# Nanobody mutations against the trigger factor PPIase domain

The target was the FKBP-type PPIase domain of trigger factor from *Finegoldia magna*.

Target sequence: NDTVSINFKGFVDDKAFDGGEAEDYELVLGSHTFIPGFEEQIVGHNAGDEFDVNVKFPEDYHEDSLKGKDAKFECKINSIKEKVLP

Starting nanobody (both chains numbered sequentially): QVQLQESGGGLVQAGGSLRLSCAGSGRFSDVPLIAWFRQAPGKEREFVSSIILLGGGTVYRDSVKGRFTIARDNAANAVYLQMNSLKPEDTAVYYCAAGGMFRPPDYWGQGTQVTVSS

All structures and binding changes described here were predicted by computation, and none was checked by measurement.

## 1. Phe102Ala

In the starting binder, the initial template, CDR3 residue Phe102 nestled among the target's Phe8, Phe17, Gly20, Phe34, Ile35, Phe57 and Phe73. With alanine there, predicted affinity fell sharply. No reliable complex emerged, probably because a methyl group left this aromatic pocket almost empty.

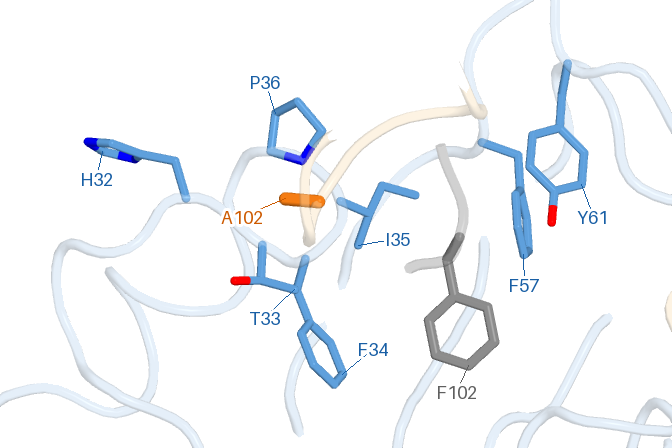
Phe102Ala overlaid on the template's pose near target Phe34, Ile35 and Phe57, with the old side chain gray, the new one orange and target residues blue. Dashes in these pictures mark polar contacts in a single prediction; the description keeps to bonds found in a majority of the models.

## 2. Pro105Asp

Further along CDR3, Pro105 rested against the target's His62. The aspartate candidate ranked far lower and had no dependable pose. Losing proline may have loosened the loop, while adding negative charge near an acidic stretch of the target.

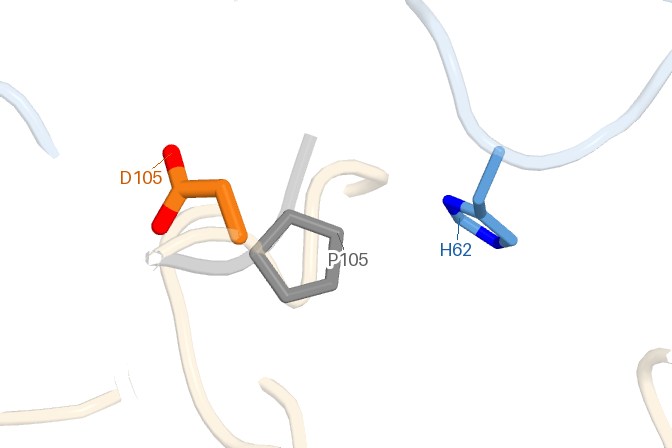
Pro105Asp beside target His62.

## 3. Met101His

Met101 in CDR3 touched target Phe34 and formed backbone-to-backbone hydrogen bonds with Thr33 and Ile35. Histidine underperformed in silico. All those contacts persisted, so they did not explain the loss; flexible, nonpolar methionine may simply have fitted better.

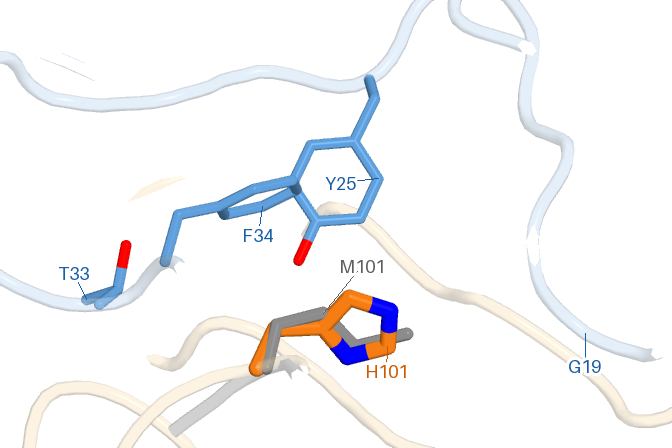
Met101His with target Tyr25, Thr33 and Phe34.

## 4. Pro104Lys

The binder's Pro104, also in CDR3, lay against target Pro58, Asp60 and Tyr61. Lysine was predicted to be tolerated, ranking about level with the template, which was kept. It contacted only Asp60, forming a salt bridge that plausibly offset the lost packing.

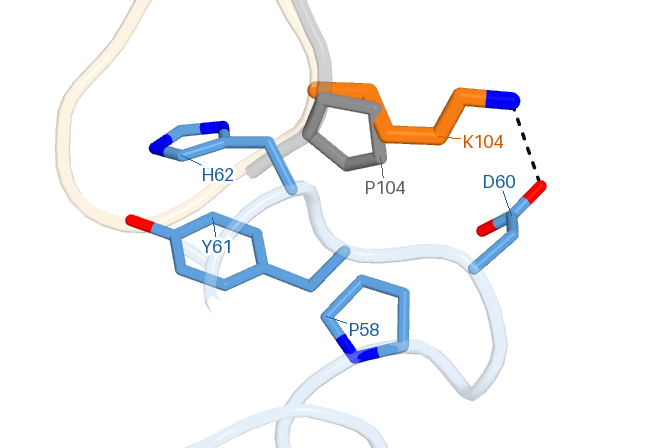
Pro104Lys with target Pro58, Asp60 and Tyr61.

## 5. Phe102Ile

This mutation replaced the binder's ring in the phenylalanine-lined pocket with a branched aliphatic side chain. It was predicted to be severely damaging. No convincing binding mode was found, suggesting that hydrophobicity could not substitute for the ring's size and flat shape.

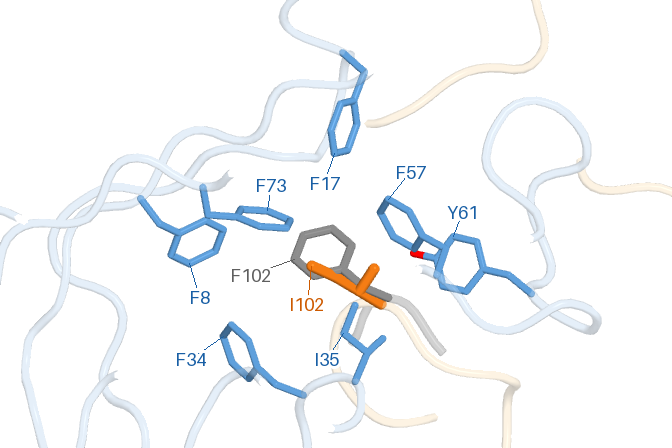
Phe102Ile among target Phe8, Phe17, Phe57 and Phe73.

## 6. Gly55Val

In CDR2, Gly55 only grazed the target's Glu26. The valine candidate ranked higher and became the template.

Val55 and its neighbor Leu54 now both leaned on target Tyr25. Elsewhere, binder Val59 lost contact with Gly19, and binder Asp62 no longer sat near the like-charged Asp18. Either the added nonpolar contact or the eased repulsion could have helped.

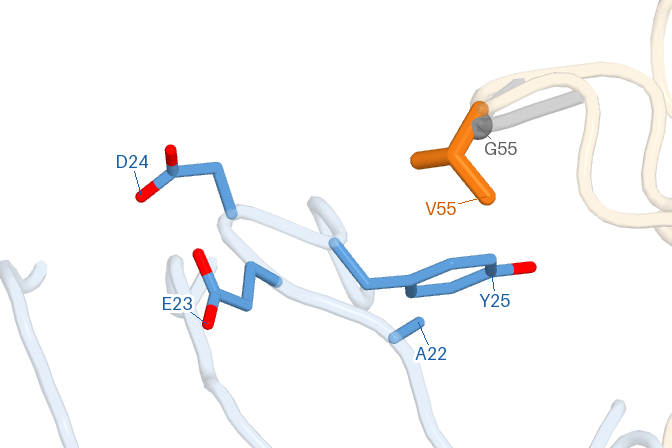
Gly55Val near target Asp24 and Tyr25, with the earlier binder overlaid on the new pose.

## 7. Pro104Thr

Small, polar threonine replaced the CDR3 proline that met target Pro58, Asp60 and Tyr61. Predicted affinity fell. Thr104 hydrogen-bonded to Asp60, and binder Arg103 gained contact with Phe34, but these apparently did not make up for proline's packing and rigidity.

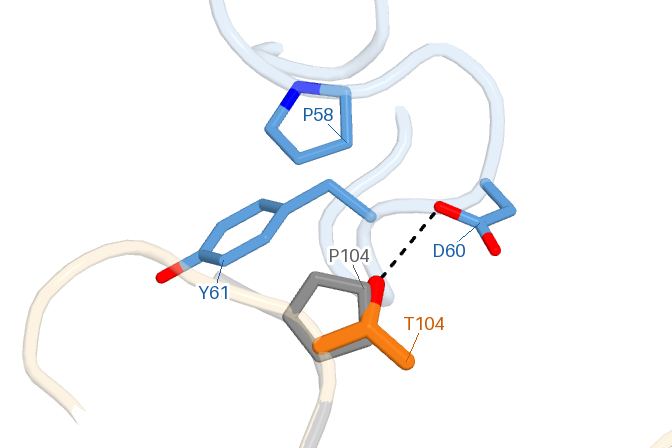
Pro104Thr with target Pro58, Asp60 and Tyr61.

## 8. Phe102Glu

Glutamate took the place of the binder's ring amid target Phe34, Ile35 and their nonpolar neighbors. This candidate ranked far below the template. It could not be placed reliably, consistent with the high cost of moving a charge out of water into an oily cavity.

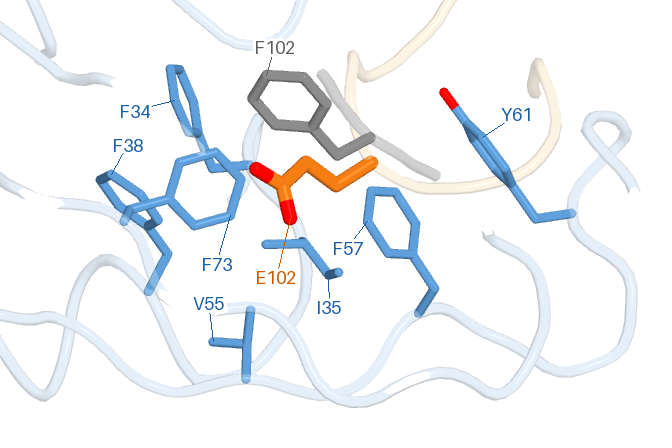
Phe102Glu overlaid on the template's pose near target Phe34, Ile35, Phe57 and Phe73.

## 9. Pro104His

Here an imidazole was introduced where the binder's proline touched target Pro58, Asp60 and Tyr61. The mutation was predicted to be damaging. His104 packed against Asp60 and hydrogen-bonded to it, while binder Arg103 again reached Phe34. As with threonine, a hydrogen bond seemed poor compensation for losing Pro58 and Tyr61.

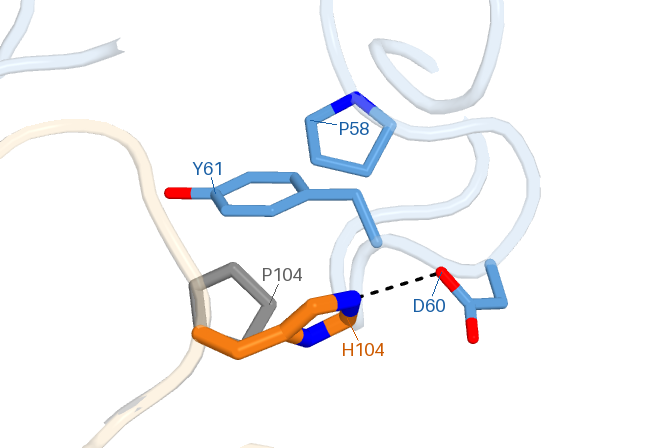
Pro104His with target Pro58, Asp60 and Tyr61.

## 10. Phe102Tyr

This mutation added a hydroxyl to the binder's ring enclosed by target Phe8, Phe57 and the other pocket residues. The candidate outperformed the template in silico and replaced it.

Tyr102 kept every contact of phenylalanine, and also touched target Gly19 and hydrogen-bonded to its backbone. The likely benefit was a polar bond gained with no sacrifice of aromatic packing.

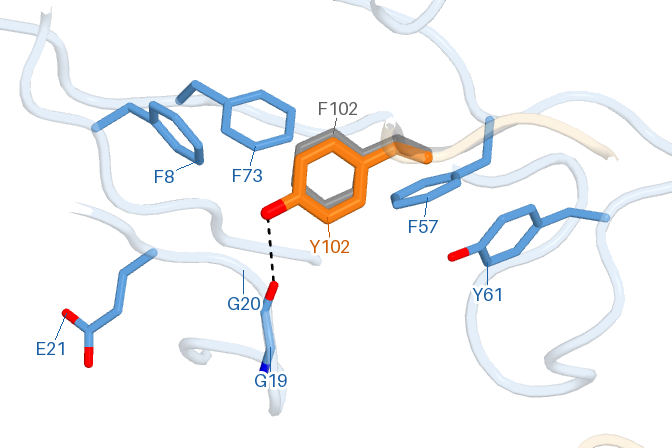
Phe102Tyr with target Phe8, Gly19, Gly20 and Phe57.

## 11. Leu54Ser

Leu54 in CDR2 lay against target Tyr25 and Glu26. With serine, predicted affinity rose, and the mutation was carried forward.

Ser54 merely brushed Tyr25, while binder Arg103 gained contact with Pro36. The local contacts offered no clear explanation. A small polar residue may have suited the acidic surroundings or let the binder settle differently.

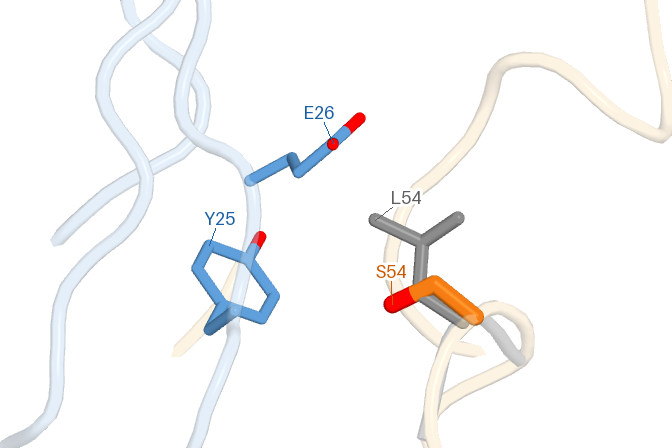
Leu54Ser beside target Tyr25 and Glu26.

## 12. Arg103Ile

The template's Arg103, in CDR3, hydrogen-bonded to the backbone of target His32 and Phe34 and rested on Phe34 and Pro36. Isoleucine underperformed by a wide margin in silico. It touched Ile35 and Pro36, but its side chain could donate no hydrogen bonds, which probably accounted for much of the loss.

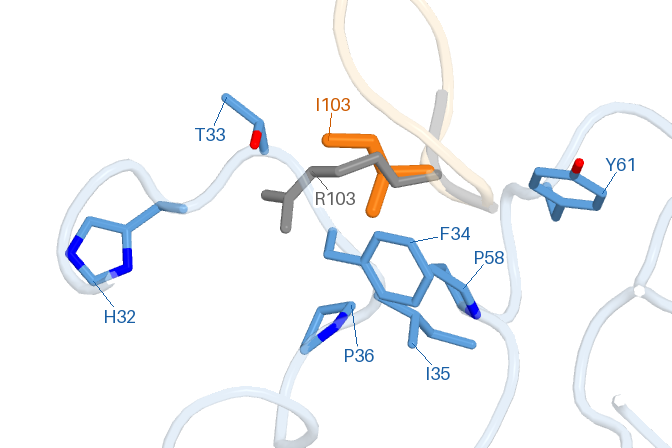
Arg103Ile with target His32, Phe34, Ile35 and Pro36.

## 13. Gly100Thr

Gly100 in CDR3 made only glancing contact with target Thr33. Threonine brought a steep fall in predicted affinity, leaving no trustworthy pose. A side chain that branches next to the backbone may have distorted the loop leading into the pocket.

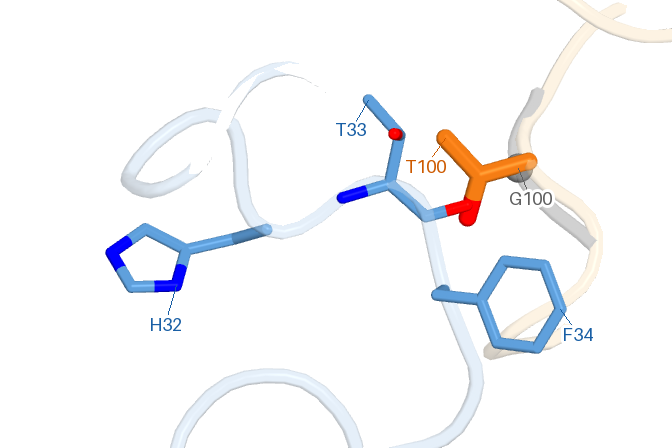
Gly100Thr overlaid on the template's pose near target His32, Thr33 and Phe34.

## 14. Tyr102Arg

The binder's Tyr102 filled the target's aromatic pocket and bonded to the Gly19 backbone. Arginine there ranked far lower, with no credible complex. Although long and able to donate hydrogen bonds, it presumably faced the same penalty for burying charge as glutamate.

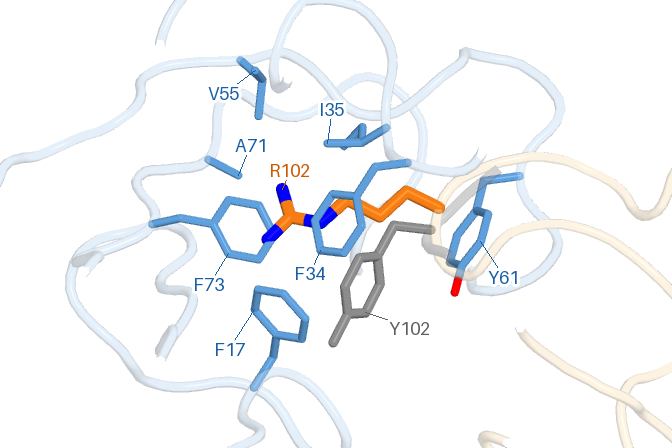
Tyr102Arg overlaid on the template's pose near target Phe17, Phe34, Ile35 and Phe73.

## 15. Gly100Tyr

A large aromatic residue replaced the binder's glycine at the edge of target Thr33. The candidate ranked lower. Tyr100 packed against Thr33 and binder Arg103 reached Ile35, but Tyr102 lost its packing against Gly19.

Since the smaller threonine had done more harm, bulk alone was not the explanation. The loop more likely depended on glycine's backbone freedom.

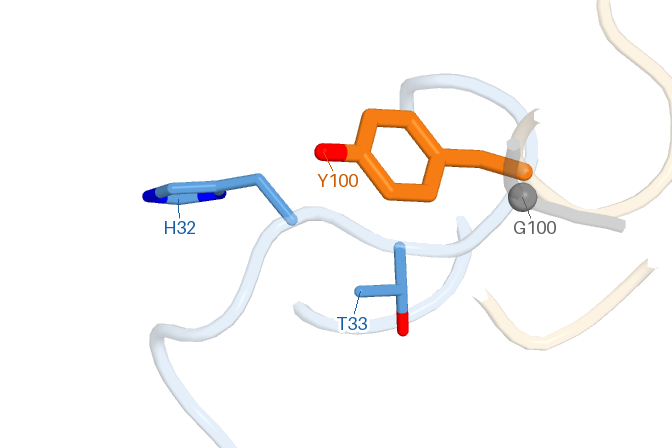
Gly100Tyr beside target His32 and Thr33.

## 16. Tyr102Leu

Leucine replaced the binder's tyrosine, which packed in the pocket and hydrogen-bonded to target Gly19. The change was predicted to be highly damaging, and no well-defined pose remained. Like isoleucine, leucine apparently could not fill the cavity as a ring did.

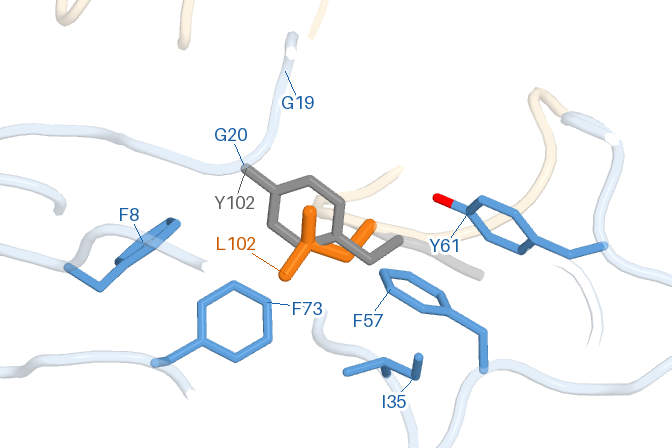
Tyr102Leu with target Phe8, Gly19, Phe57 and Phe73.

## 17. Pro104Asp

In the current template, Pro104 contacted target Pro58 and Asp60. Predicted affinity dropped with aspartate, so the template stood. The packing was lost and the new carboxylate lay near Asp60, probably repelling the residue with which lysine had paired.

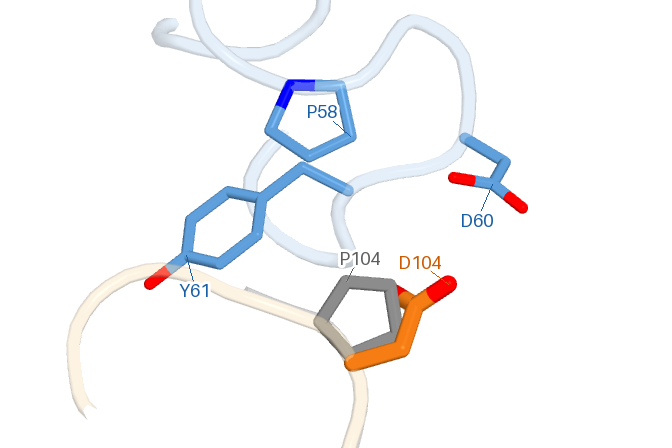
Pro104Asp with target Pro58, Asp60 and Tyr61.

## The final design and what the target favored

The best design came from candidate 11 and carried Leu54Ser/Gly55Val/Phe102Tyr. It ranked far higher than the starting nanobody, with a confidently modelled interface.

Final sequence: QVQLQESGGGLVQAGGSLRLSCAGSGRFSDVPLIAWFRQAPGKEREFVSSIILSVGGTVYRDSVKGRFTIARDNAANAVYLQMNSLKPEDTAVYYCAAGGMYRPPDYWGQGTQVTVSS

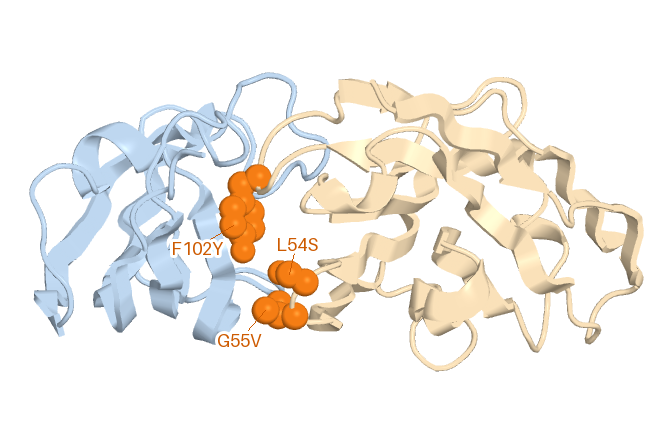
The final complex, with the target pale blue, the binder pale orange and the side chains that differ from the start as orange spheres.

The predictions favored, above all, an aromatic ring at binder position 102 to fill the target's phenylalanine-rich pocket. Tyrosine did best, apparently by also bonding to the Gly19 backbone. Around it, they favored glycine at 100, methionine at 101 with its backbone paired to target Thr33 and Ile35, and arginine at 103 bonding to the backbone of target His32 and Phe34. Proline suited 104 and 105, although lysine was tolerated at 104.

In CDR2, small, polar serine was preferred at 54 and valine at 55, though binder Ile52 was that loop's main contact with target Tyr25 in the final model. Binder Pro32 on Thr33, framework Phe37 and Phe47 on His62, and a salt bridge from binder Lys65 to Asp18 completed the interface, but these positions were never varied.

The predictions argued against small, aliphatic or charged residues at 102, threonine or tyrosine at 100, histidine at 101, and trading Arg103's hydrogen bonds for nonpolar contact. They also disfavored threonine or histidine at 104, and aspartate at 104 or 105, near the target's acidic Asp60 loop.